# A nanobody against the helices and strand edge of a GGDEF protein

The nanobody covered a largely hydrophobic surface on a diguanylate cyclase (GGDEF) domain-containing protein from Arboricoccus pini: a leucine-rich helix, the edge of a β-strand and part of a second helix. Every structure and binding outcome described here came from computation, and none was measured.

Target sequence: MHFFAFYDVLTGLPNRRLFLEKLLQSLEHARVINGMVAVLLLDLDRFRLINESLGFATGDQVLSAVAGRLVAQLGEQETTARLSSDEFIILVPNVGSVEAAGKMARHLLETIRSGLVLADHELSL

Starting nanobody: QVQLVESGGGLVQPGGSLRLSCAASGFTGIIYLMGWYRQAPGKQRELVARFDILGSTNYADSVKGRFTISGDNAKNTVYLQMNSLKPEDTAVYYCNAVTISPGFVVRVYDYWGQGTQVTVSS

Backbone model:
């Protein structure tokens, strides 16, 4: 496997390409079991300001910290990817209910905001 | 709701060609798989060809090199070009679309057309 073809160099997270491949696998499984998949999008509202005020090295540290918190908070079943400079996306391949997915999203946001400057996010497909 | 309308079936001699079309309409989400299945009398429905939104294709071994699946994103249409047709290709051909619902919690829905008859006889 070519690491750079599937992974973000800064954070070590899957990139968009690997995320989409994992998403297609999860959707096929959900089709078979008549299940549900959740996709969460996280935007860092003030990331540009961090780069401008504190430099790109600090910005890179923030991105790595966010990546680490996401991975630590999520299990092996979930996939976290970095889509762009300030966007992360999370795949939850088998959710029990809409309510459970919403609770997970709120908990994740609260954990990431602790000690970091993060923006609110909206999930969309 | 999603409607799948097949066309292009018919009667053809062995070695001939047909082009099937399937137009999708009425969807509220994203179609992430589209393809063709076929069912001959007394047999199970089998995959013929399909593709996904990443451009990956999958063909049954019995049609590789003879059939080509393609899509037209502007028209939400998938085509099956069938060349070098054999009597064994005689079947009802069904269009299949697999969609995902809008929103952050996603359900998968599976849709089928009514089918179009392809008959290859000498």
């Amino acid at each position: 496997m070519h690491f750079f073809a599937f992974y973000d160099v800064l954070t070590g997270l899957p990139n968009r390409r690997l995320f989409l491949e994992k998403l297609l696998q999860s959707l096929e499984h959900a089709r078979v079991i008549n299940g549900m998949v959740a996709v969460l999008l996280l935007d860092l509202d003030r990331f540009r300001l961090i780069n401008e005020s504190l430099g790109f090295a600090t910005g890179d540290q923030v991105l790595s910290a966010v990546a680490g918190r996401l991975v630590a908070q999520l299990g092996e079943q979930e996939t976290t990817a970095r889509l762009s400079s300030d966007e992360f996306i999370i795949l939850v391949p088998n959710v029990g209910s809409v309510e459970a997915a919403g609770k997970m999203a709120r908990h994740l946001l609260e954990t990431i905001r602790s000690g970091l400057v993060l923006a609110d996010h909206e999930l969309s497909l | 709701q999603v409607q799948l309308v097949e066309s292009g079936g018919g009667l053809v001699q062995p070695g001939g060609s047909l082009r099937l079309s399937c137009a999708a309409s009425g969807f509220t989400g994203i179609i992430y798989l589209m393809g063709w299945y076929r069912q001959a009398p007394g047999k199970q429905r089998e995959l013929v060809a399909r593709f996904d939104i990443l451009g990956s294709t999958n063909y049954a071994d019995s049609v590789k090199g003879r059939f080509t699946i393609s899509g037209d994103n502007a028209k939400n249409t998938v085509y099956l070009q069938m060349n070098s047709l054999k009597p064994e290709d005689t079947a009802v051909y069904y269009c299949n679309a697999v969609t995902i619902s809008p929103g952050f919690v996603v359900r998968v829905y599976d849709y089928w057309g009514q089918g179009t008859q392809v008959t290859v006889s000498s």

Numbering is sequential along each chain, with no antibody scheme applied. The binder's CDR1 and CDR2 lay against the first helix, around target L20, L24 and L27. CDR3 reached target L27 and R31, paired with the strand at V37 and V39, and met the second helix at V98 and A101. Each round made one substitution in the parent, the best design up to that point.

## CDR3 along the strand edge

Round 1 made V106L. Binder V106 rested against target V37 and shared a backbone hydrogen bond with it. My read of the prediction was a probable gain in affinity, and V106L was carried forward. Leucine kept both interactions and also reached target L27, so its extra length probably helped fill the space between strand and helix.

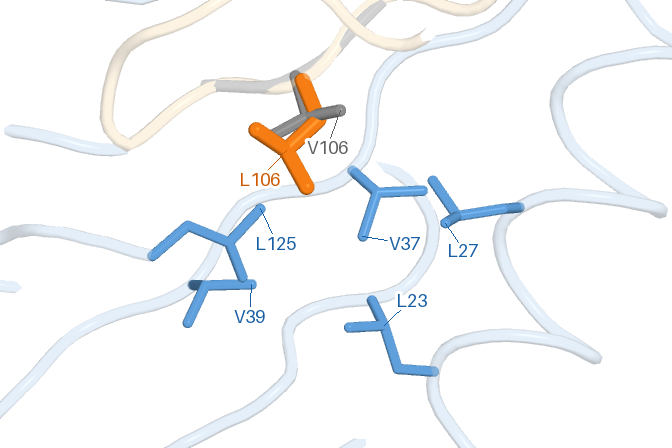
V106L among target L23, L27, V37 and V39, with the old side chain gray, the new one orange and target residues blue. Only one of the repeated predictions is pictured each time, with dashes for its possible hydrogen bonds; the text follows the consensus of the predictions, so the two can differ.

Round 2 tried R107K, at a binder arginine that lay against target M36. When lysine went in, predicted affinity held, and the parent stayed as it was. Lysine also touched M36, suggesting that either long aliphatic stem could supply this contact.

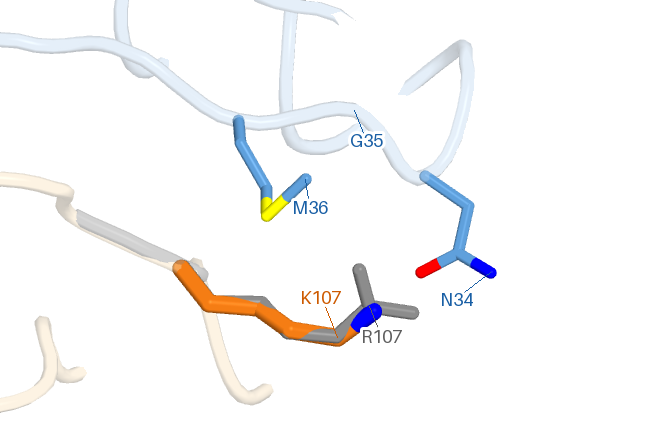
R107K beside target N34, G35 and M36.

## CDR1 on the first helix

Round 3 introduced Y32Q, replacing a binder ring that sat on target L24 and L27. With glutamine in place, the modelled binder engaged the target far worse than the parent did. No reliable pose emerged, but a flexible, polar amide would plausibly cover those leucines less well than an aromatic face.

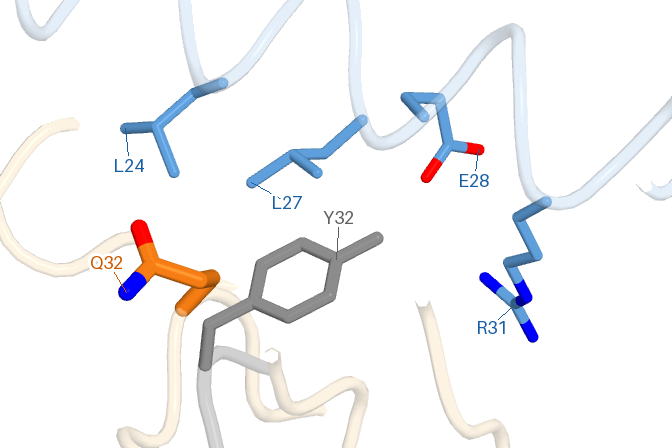
Y32Q with target L24, L27, E28 and R31.

## The turn of CDR3

Round 4 made G103W, at a binder glycine with no consistent target contact. Compared with the parent, it was predicted to reduce affinity sharply. The binder could not be placed with confidence, so contacts offered no explanation. The loop may have needed glycine's backbone freedom, or lacked room for an indole.

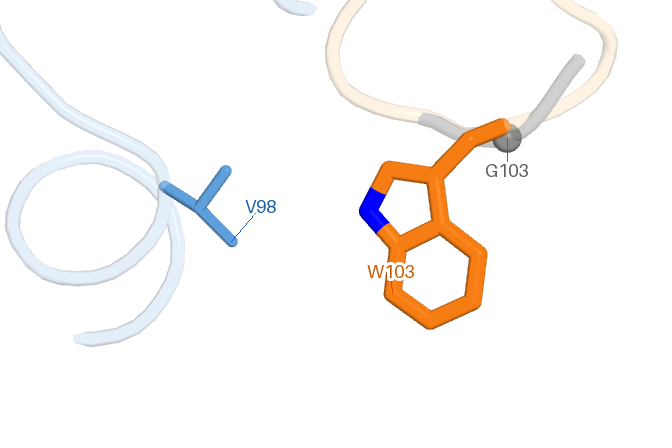
G103W near target V98.

Round 5 tested F104V. Binder F104 made a backbone hydrogen bond to target V39 and nestled against L40 and A101. Swapping in valine gave a much weaker predicted binder, with no dependable pose. A short, β-branched side chain probably could not span the space that the ring had occupied.

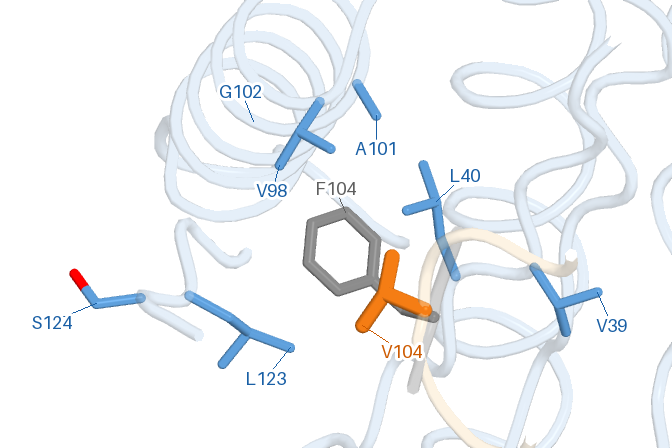
F104V amid target V39, L40, A101 and G102.

Round 6 tried F104I, replacing the same ring over target L40 and A101. I read the prediction as a large loss of affinity, and phenylalanine stayed. Again the binding geometry was uncertain. One more carbon than valine brought no rescue, hinting that shape mattered as well as hydrophobicity.

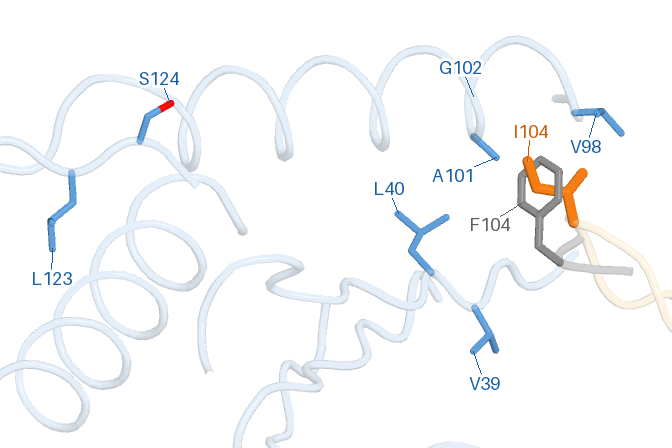
F104I amid target V39, L40, A101 and G102.

## Around target R31

Round 7 made V108W, where the binder's valine was tucked against target L27 and R31. When tryptophan went in, computed affinity fell steeply, and valine was retained. The complex had no well-defined arrangement; most likely the indole was too large for this spot against the helix.

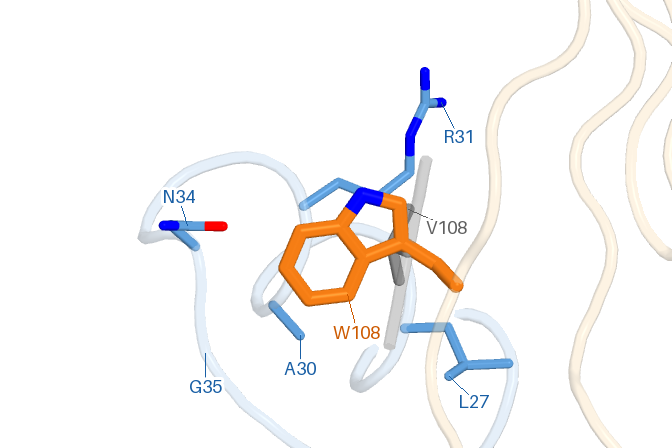
V108W facing target L27, A30 and R31.

Round 8 introduced V98A at the binder's own V98, which leaned on target R31. With alanine in place, the target was predicted to be engaged better than by the parent, and V98A joined V106L. Alanine only grazed R31, so direct contact did not explain the gain. Trimming the side chain may have given the arginine room to settle among neighboring binder residues.

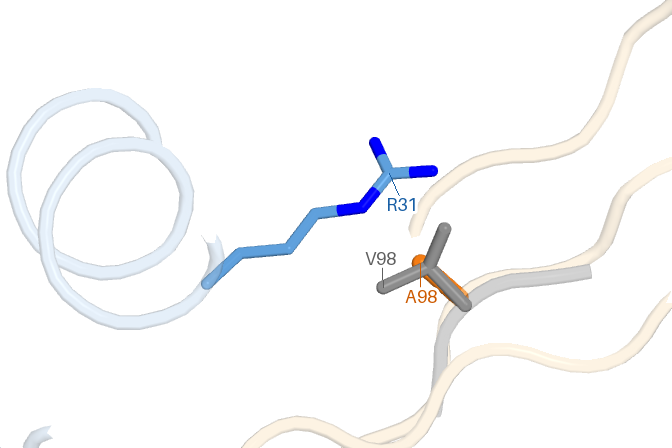
Binder V98A beside target R31.

## Between the strand and the second helix

Round 9 tried F104L, at the binder ring that contacted target L40 and A101. Relative to the parent, leucine was predicted to reduce affinity and was not kept. It still touched both residues and preserved the backbone bond to target V39. The loss was milder than with valine or isoleucine, perhaps because leucine, like phenylalanine, branches farther from the backbone, although it lacks the ring's broad surface.

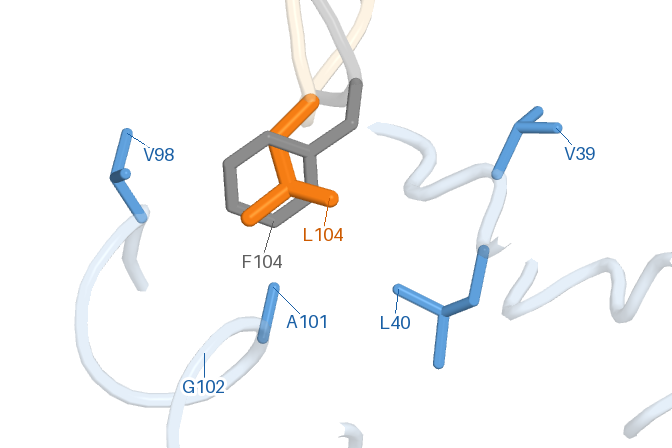
F104L with target V39, L40, A101 and G102.

## CDR2 on the first helix

Round 10 made I53Y, at a binder isoleucine with no persistent target contact. Swapping in tyrosine produced a stronger predicted binder, which became the parent. Y53 lay against target L20 and L24 and hydrogen-bonded to their backbone, so the gain probably came from combining a long aromatic reach with a polar tip. Elsewhere, binder A98 now rested on target R31, and binder F104 also reached target G102.

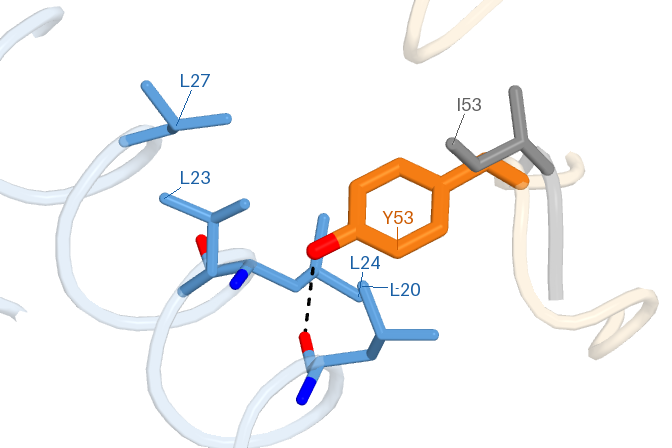
I53Y against target L20, L23, L24 and L27.

## CDR3 across the strand and helices

Round 11 put R107K into this new parent, whose arginine still lay on target M36. My read of the model was probably no real difference in affinity, so arginine stayed. Lysine again kept the M36 contact, suggesting that the guanidinium group added little.

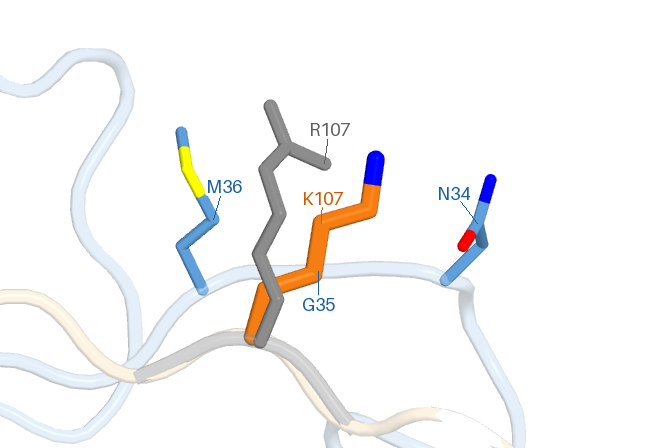
R107K alongside target N34, G35 and M36.

Round 12 repeated F104L, with the binder's ring now touching target L40, A101 and G102. When leucine went in, predicted affinity fell, and the parent was unchanged. Leucine kept the V39 backbone bond and the L40 and A101 contacts but missed G102. It had also done worse before the G102 contact appeared, so poorer overall filling seemed the likelier cause.

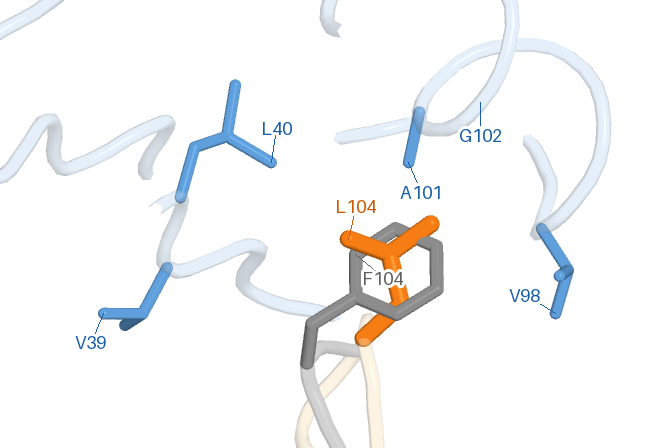
F104L next to target L40, V98, A101 and G102.

Round 13 tested V108D, at the binder valine against target L27 and R31. With aspartate in place, modelled engagement was far worse than the parent's, and no trustworthy pose was found. The nearby arginine apparently could not offset the cost of putting a charge against leucine. Together with tryptophan, this pointed to a compact, nonpolar site.

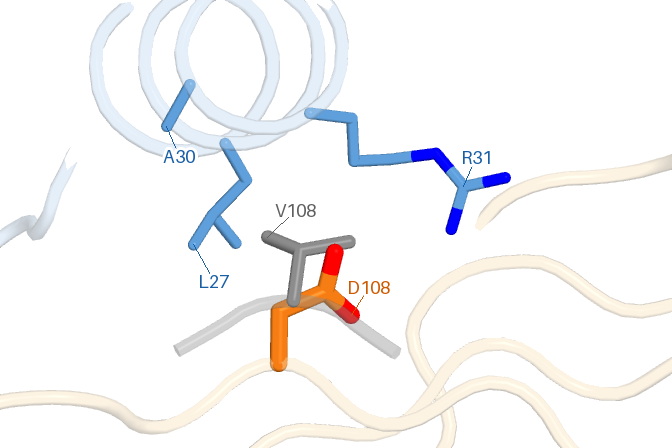
V108D facing target L27, A30 and R31.

## The flanks of the interface

Round 14 made L54F in CDR2, where the parent's leucine touched target L20 and E21. Compared with the parent, it was predicted to reduce affinity greatly and was dropped. F54 touched only L20, while neighboring binder Y53 lost its nonpolar contact with L20 and its hydrogen bonds to the L20 and L24 backbone. The bulkier ring probably disturbed the seating of that tyrosine.

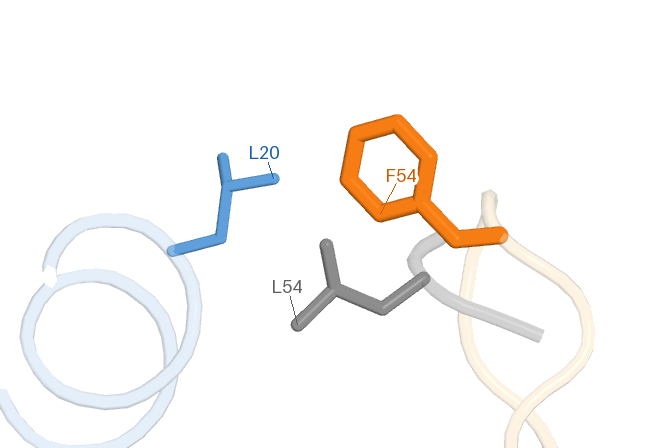
L54F near target L20, with the old binder laid onto the new pose.

Round 15 introduced F104D, where the binder's phenylalanine met target L40, A101 and G102 and bonded to the V39 backbone. Swapping in aspartate left a far weaker predicted binder, which was not kept. D104 lost all those interactions and touched target V98 instead. Burying a carboxylate is costly, and avoiding that burial probably pulled this residue off the strand.

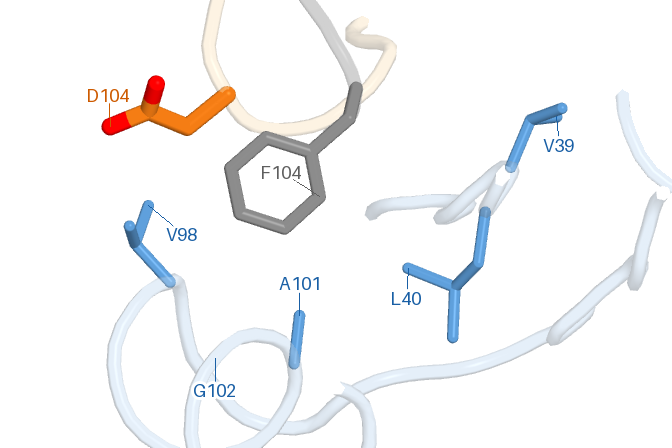
F104D with target V39, L40, V98 and A101.

## The whole interface

The best design carried V106L, V98A and I53Y. It was predicted to bind far better than the starting nanobody, though confidence in its modelled interface was only moderate.

Final nanobody: QVQLVESGGGLVQPGGSLRLSCAASGFTGIIYLMGWYRQAPGKQRELVARFDYLGSTNYADSVKGRFTISGDNAKNTVYLQMNSLKPEDTAVYYCNAATISPGFVLRVYDYWGQGTQVTVSS

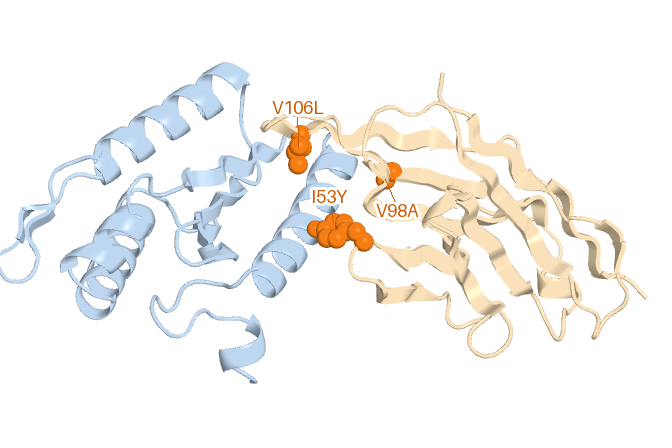
The final complex, with the target pale blue, the binder pale orange and the side chains changed by I53Y, V98A and V106L as orange spheres.

The predictions favored a CDR3 paired with the target strand through the backbone of binder positions 104 and 106. At 104, phenylalanine beat every alternative tried; at 106, leucine added reach toward the helix; and 107 accepted arginine or lysine. Over the target's helical leucines, the models preferred binder tyrosines at 32 and 53, with leucine at 54.

Around target R31, they favored small nonpolar side chains, binder A98 and V108, alongside a salt bridge from D110 and a hydrogen bond from N96. Binder R50 and Y32 also made polar contacts with target E28 in the final model, although R50, N96 and D110 were never varied. The changes to avoid, on these predictions, were added aromatic bulk at binder 54, 103 or 108, aspartate at 104 or 108, β-branching at 104, and trading the ring at 32 for glutamine.